Minibinder design against a Paenibacillus transglycosylase

The target is a transglycosylase from Paenibacillus, possibly a single domain of it.

Target sequence: MKTHCDAGCQKAFEVESFKTVNLKDGIDKLCFECPHCQREYVAFYRDAEIRKLQARIRRVQRRFADPNDNHKDAAKKEAELKATIKEKMDELRARIEERERMPPSLEF

Starting binder sequence: NKELKKLANRLIRIFGSHAYRLIESILSSSDEEEAIKKLEELLKKAKENPALAFIEEVVEGEVKKMSSSELIDKLNEFSKLF

The two are predicted to dock like this:
């Protein structure tokens, strides 16, 4: 997949895979790096709560394969879960990136 | 067509409501034999890397090349595939 390093060296490159990097406290992140300048692009951080929500949205999505299921209800639940996941991911990113700026003795 | 329905249901199980748009596009632009081939190729890619296969299909609909910052926004949108 072709892209360019807009936040770094501006060079074009191919993204061949996305990395899952384990952090402490049961948190991971999905990212890739520019091969030219090593700029990191983090798509999201994920904790145990978010992983549980992702499992739930996958179950809801399987309802669409059953023609006898209520697809309007499934679409509503899918949209609600997407919104909740986004909210939780935004909150987690803010906490992690705030922590990275603070000395360890000031963590909460 | 039984083969088309089987392939479509597999895509729906993986991609949810987003698969309906992809399936409709393929069916409207292809005859039955060509549609079966396209769905089989997409499922083959999805078996190897479902997130990459789906993101590439979504991005191919874009007129311009996507920046790395735009790409991480798209990955976040489809985070359930990871």
């Amino acid at each position: 997949m072709k892209t360019h390093c807009d936040a770094g060296c501006q060079k074009a490159f191919e993204v061949e895979s996305f990395k899952t990097v384990n952090l402490k406290d049961g948190i991971d992140k999905l990212c890739f790096e520019c091969p030219h300048c090593q700029r990191e692009y983090v798509a999201f951080y994920r904790d145990a709560e978010i992983r549980k929500l992702q499992a739930r949205i996958r179950r809801v999505q399987r309802r669409f394969a059953d023609p006898n299921d209520n697809h309007k209800d499934a679409a509503k639940k899918e949209a609600e879960l997407k919104a909740t996941i986004k909210e939780k991911m935004d909150e987690l990113r803010a906490r992690i990136e705030e922590r990275e700026r603070m000395p360890p003795s000031l963590e909460f | 067509n039984k083969e088309l329905k089987k392939l479509a249901n597999r895509l729906i199980r993986i991609f949810g409501s987003h698969a309906y748009r992809l399936i409709e596009s393929i069916l409207s632009s292809s005859d039955e034999e060509e549609a079966i081939k396209k769905l089989e190729e997409l499922l083959k890619k999805a078996k190897e890397n479902p997130a990459l296969a789906f993101i590439e299909e979504v991005v191919e609909g874009e007129v311009k090349k996507m920046s790395s910052s735009e790409l991480i926004d798209k990955l976040n949108e489809f985070s359930k595939l990871f």

All structures and binding outcomes here are computed, and none has been checked by experiment.

Step 1 makes F15→L/F82→P in the starting binder, and computed binding goes down. Binder F15 only grazes target Q61, while the terminal F82 rests against target F18, L30 and F44. Proline may cover that hydrophobic patch poorly, but the variant has no reliable placement on the target, so the cause is uncertain.

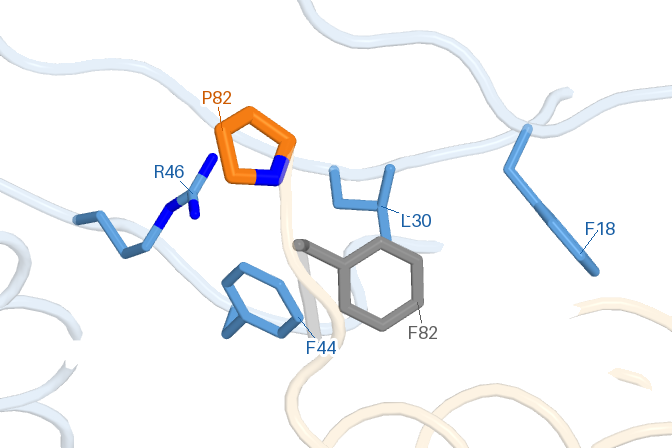
Binder F82→P near target F18, L30, F44 and R46, with the old side chain gray, the new one orange and target residues blue. These views use one predicted model apiece and draw its polar contacts as dashes; the text follows the consensus of the predictions, so the two can differ.

Step 2, G16→V/I55→V, has a strongly negative predicted effect. Binder G16 sits in a loop beside target Q61 and F64, and I55 in helix 4 packs against target M1. Valine could strain the loop and reach less far toward M1, though no trustworthy complex emerges to show either.

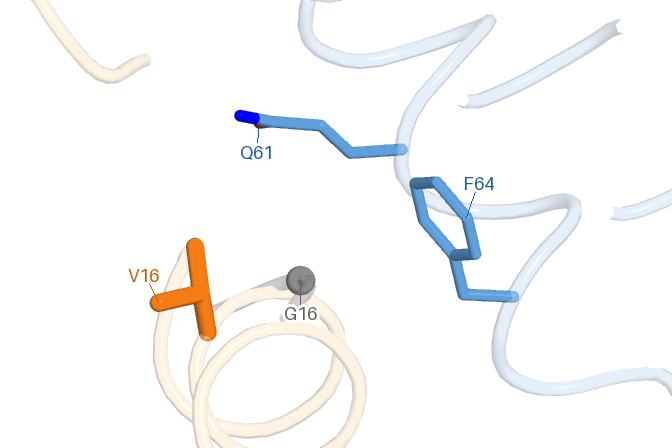
Binder G16→V beside target Q61 and F64.

With N1→G/N76→Q in step 3, predicted binding is essentially unchanged. Binder position 1 makes no lasting contact either way. In helix 5, N76 hydrogen bonds to the backbone of target A43, whereas the longer glutamine lies against target F44 and M89 and hydrogen bonds to D90. The exchange appears even, and the starting sequence remains the working design.

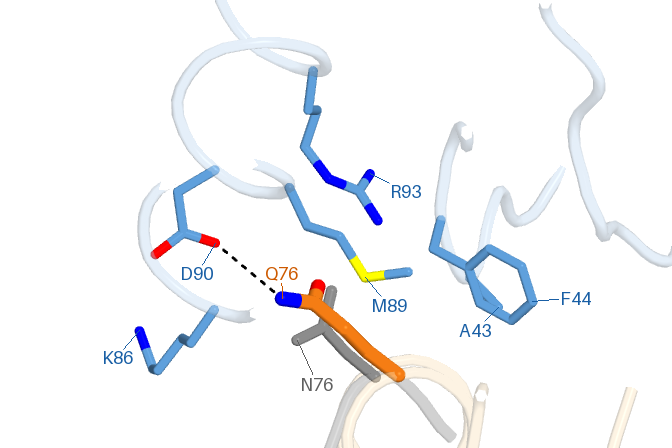
Binder N76→Q with target A43, F44, K86, M89, D90 and R93.

Step 4, G16→H/M66→H/S68→Y, is computed to be highly unfavorable, with no dependable binding mode. Binder G16 lies at the edge of the interface, and M66 hydrogen bonds to target T3 through its backbone. S68, at the start of helix 5, hydrogen bonds with target T3, H4 and D6 and nestles against F32 and Y41. Tyrosine plausibly cannot fit there, although the other mutations may contribute.

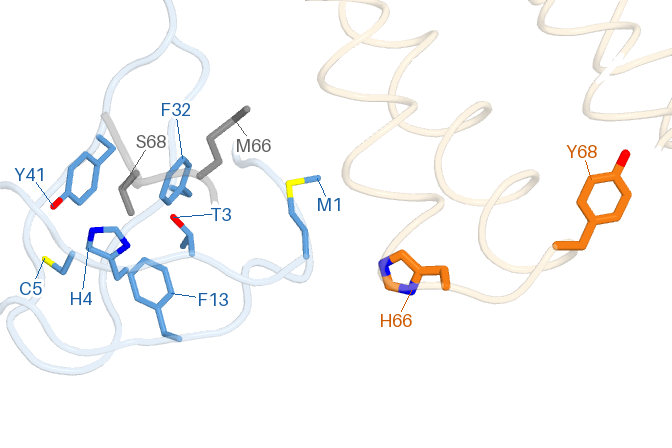
Binder S68→Y and M66→H, overlaid on the earlier pose, with target M1, T3, H4, C5, F13, F32 and Y41.

Step 5 introduces K80→H/F82→Q, and computed binding goes up sharply. Binder K80 in helix 5 packs on target I57 and Q61 but puts a positive charge near target K82. The mostly neutral histidine packs on target I57, K82 and I85, probably relieving that repulsion. Binder Q82 still touches target F18, L30 and F44, so those contacts do not require a ring. Neither mutation is tested alone, and both enter the working design.

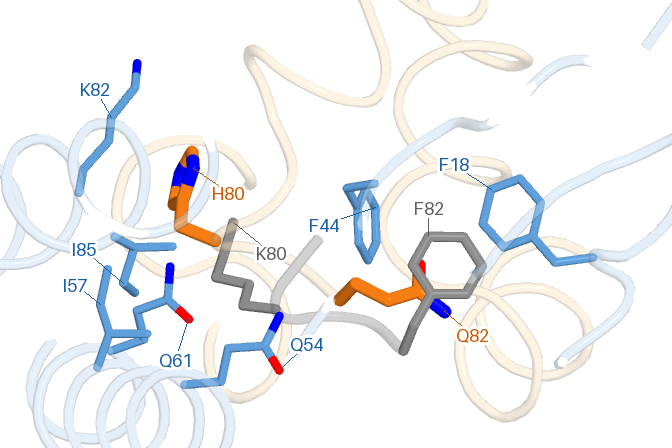
Binder K80→H and F82→Q with target F18, F44, Q54, I57, Q61, K82 and I85.

After I12→V/P50→E in step 6, predicted binding is greatly reduced. Binder I12 in helix 1 packs against target F64 and A65, but the shorter valine only brushes F64. In helix 4, E50 forms a salt bridge with target R58 where proline had no stable contact. That gain may be outweighed by looser packing along helix 1.

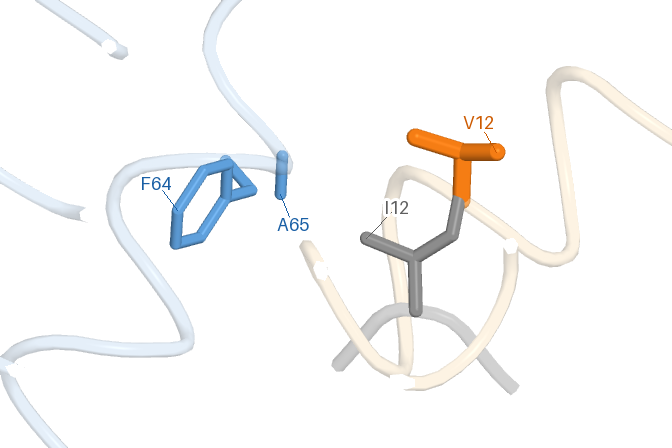
Binder I12→V with target F64 and A65.

In step 7, S17→W/S79→F is predicted to be severely deleterious. Binder S17 in helix 2 touches target F64 and hydrogen bonds to E78. S79 in helix 5 sits against target F44 and M89, with its backbone bonded to Q54. Large rings may crowd these sites, but the variant cannot be docked with confidence.

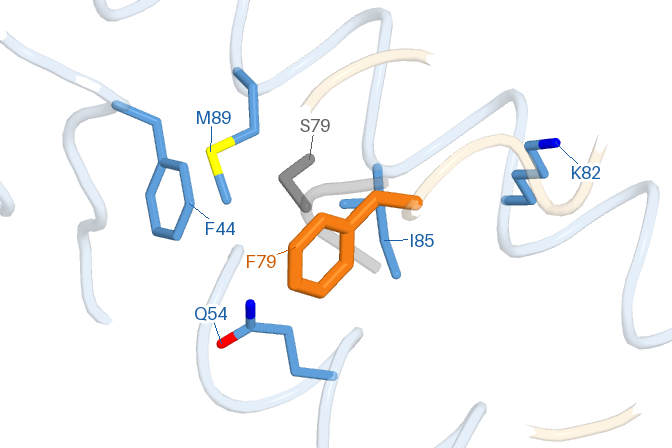
Binder S79→F, overlaid on the earlier pose, with target F44, Q54, K82, I85 and M89.

Computed binding drops steeply with S69→D/Q82→F in step 8. The hydroxyl of binder S69 hydrogen bonds to target D6. Aspartate keeps only the backbone bond and sets one negative charge beside another, a likely penalty. The restored binder F82 touches the same target residues as glutamine, and its share of the loss is unknown.

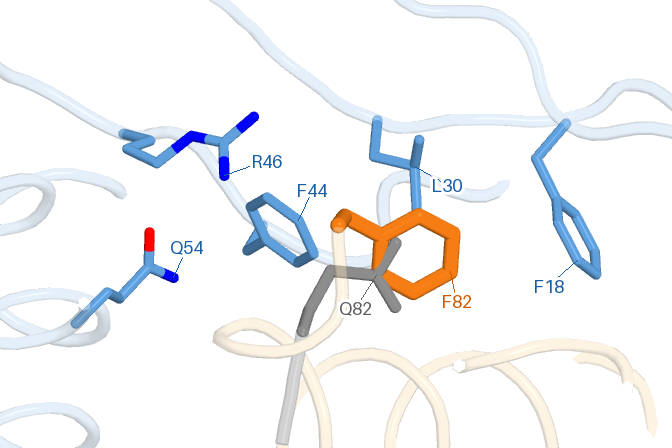
Binder Q82→F with target F18, L30, F44, R46 and Q54.

Step 9 combines I14→L/H18→F/S67→I, and the predicted effect is very negative. Binder I14 and H18 make only glancing contacts here, both near target Q61, while S67 packs on target H4 and D6. A branched hydrophobic side chain may suit that polar spot badly, but without a credible complex this remains a guess.

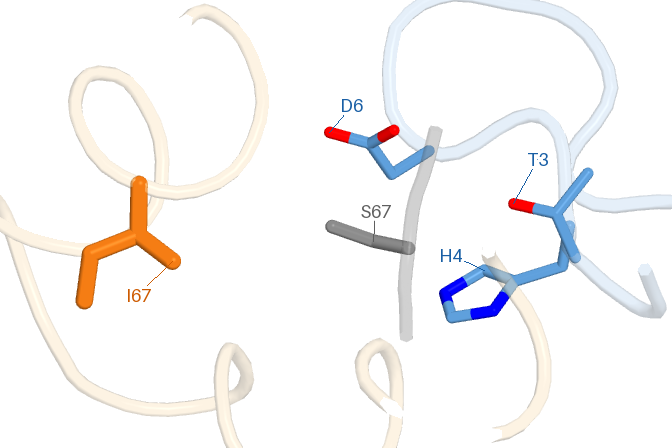
Binder S67→I, overlaid on the earlier pose, with target T3, H4 and D6.

Step 10, Y20→N/M66→R, is computed to be very unfavorable. Binder Y20 in helix 2 lightly touches target F64 and H71, and asparagine loses both. R66 retains the backbone bond to target T3 but gives up methionine's packing on target M1. These small changes do not fully explain so large a drop.

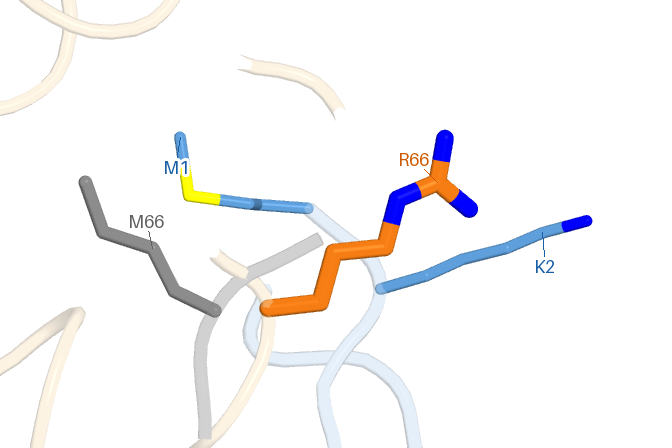
Binder M66→R near target M1 and K2.

Predicted binding is greatly improved by I12→K/A51→L in step 11. Binder K12 no longer packs on target A65 but still lies against F64, presumably through its long aliphatic stem. In helix 4, A51 has no regular target contact, whereas leucine reaches target F44 and likely adds hydrophobic burial. Binder H18 and N76 also regain hydrogen bonds, to target K82 and A43 respectively, lost in step 5. The credit belongs to the pair, which joins the working design.

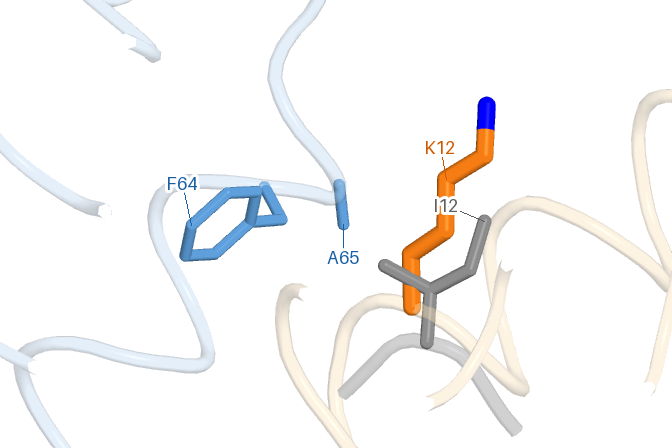
Binder I12→K with target F64 and A65.

For R13→M/S67→L in step 12, computed binding goes far down and no reliable pose is found. Binder R13 packs on target R62 and A65 despite sharing a charge with R62, and S67 adjoins target H4 and D6. Methionine removes the like charge, so suspicion falls on another bulky hydrophobic residue at 67, though that change is not isolated.

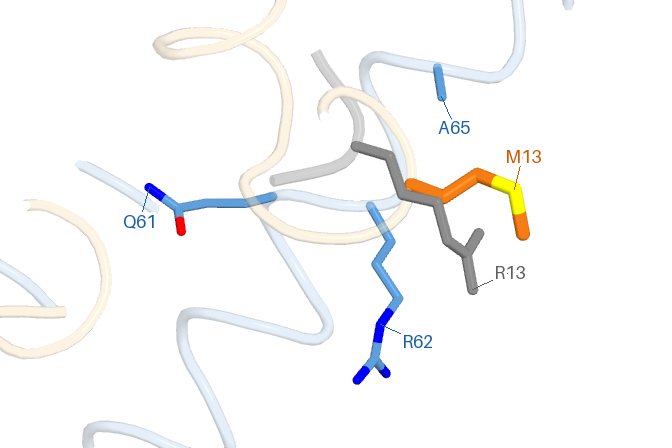
Binder R13→M, overlaid on the earlier pose, with target Q61, R62 and A65.

Step 13, R13→G/L52→E/K65→E, is predicted to be beneficial. Binder G13 removes the positive charge near target R62 and forms a backbone-to-backbone hydrogen bond with it. E52 packs on target F18 as leucine did. In the loop before helix 5, K65 scarcely reaches target K2, while glutamate packs on K2 and T3 and hydrogen bonds to H4. Better charge matching at 13 and 65 is a plausible explanation, and all three mutations are carried forward.

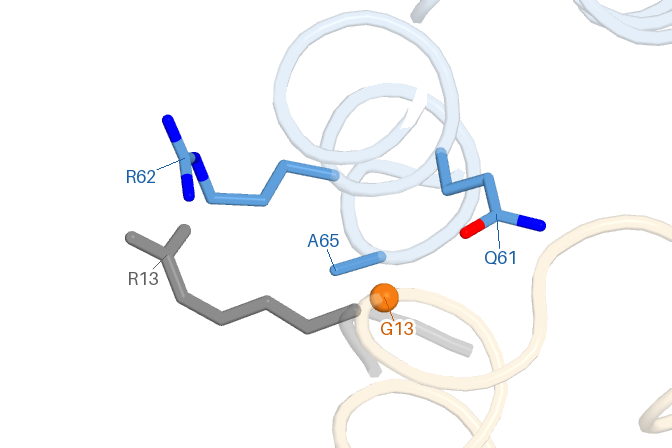
Binder R13→G with target Q61, R62 and A65.

The predicted effect of G16→V/I55→H/M66→Y in step 14 is strongly negative. Binder V16 now packs on target F64, but neighboring K12 loses that contact, and S17 and H18 lose hydrogen bonds to target E78 and K82. H55 gives up isoleucine's packing on target M1 and F18, while Y66 keeps the backbone bond to target T3. A shifted loop and lost hydrophobic contact could both matter.

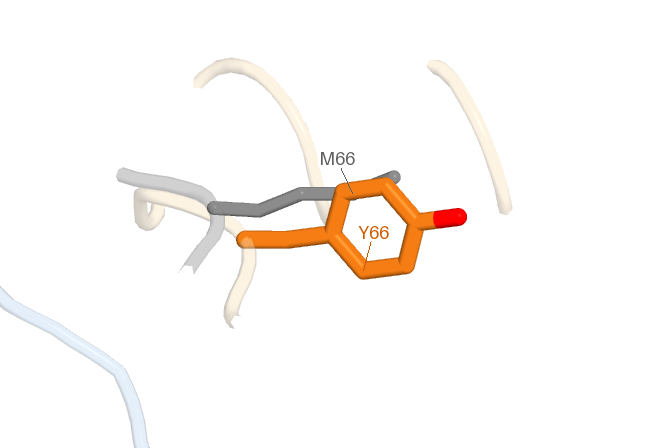
Binder M66→Y, with no target residue close enough to draw.

Step 15, S17→V/N76→F, is predicted to be neutral. Binder V17 loses serine's side-chain bond to target E78 and its contact with F64, but keeps the backbone bond and packs on E78. F76 trades the bond to target A43 for packing on F44, K86, M89 and D90. Added packing may offset the lost polar contacts, and the working design stays as it is.

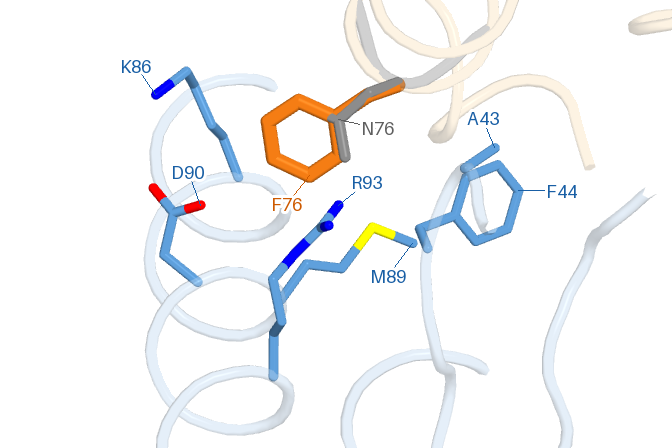
Binder N76→F with target A43, F44, K86, M89, D90 and R93.

With H18→W/Y20→L/I72→Y in step 16, predicted binding is reduced. Binder W18 packs on target E78 and K82 but lacks histidine's hydrogen bond to K82, and L20 loses tyrosine's faint contacts. Y72 touches target F32, Y41, V42 and A43 just as isoleucine does, so its extra bulk brings no evident compensation.

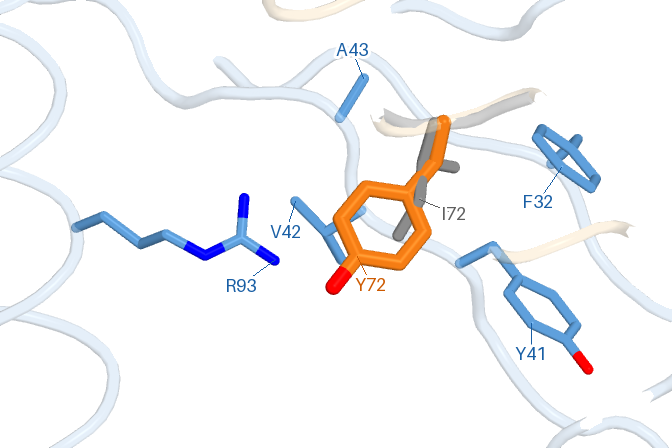
Binder I72→Y with target F32, Y41, V42, A43 and R93.

The best design is the one from step 13, carrying I12→K/R13→G/A51→L/L52→E/K65→E/K80→H/F82→Q. Its predicted binding is far better than that of the start, and its interface is modelled with confidence.

Final binder sequence: NKELKKLANRLKGIFGSHAYRLIESILSSSDEEEAIKKLEELLKKAKENPLEAFIEEVVEGEVKEMSSSELIDKLNEFSHLQ

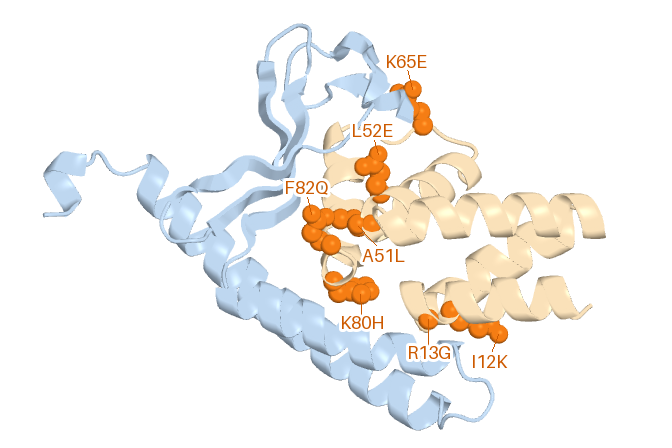
The final complex, with the target pale blue, the binder pale orange and side chains that differ from the start as orange spheres.

The predictions favor an interface built around binder helix 5 and the loop before it, with the caveat that every mutation was tested alongside others. Small polar serines at binder 67, 68 and 69 suit target T3, H4 and D6, supported by glutamate at 65. Aliphatic side chains at binder 51, 55, 71, 72 and 75 cover target M1, F18, F32 and F44. Further along, the favored binder residues are serine at 79, histidine at 80 near target K82, and glutamine at 82. Position 76 appears to accept polar or aromatic side chains.

At the target's helices, the models favor a binder side chain at 12 long enough to reach target F64, glycines at 13 and 16, and a hydrogen bond partner at 18 for target K82. They argue against like charges facing target D6, R62 or K82, bulky residues at binder 67, 68 or 79, and replacing G16 or I55.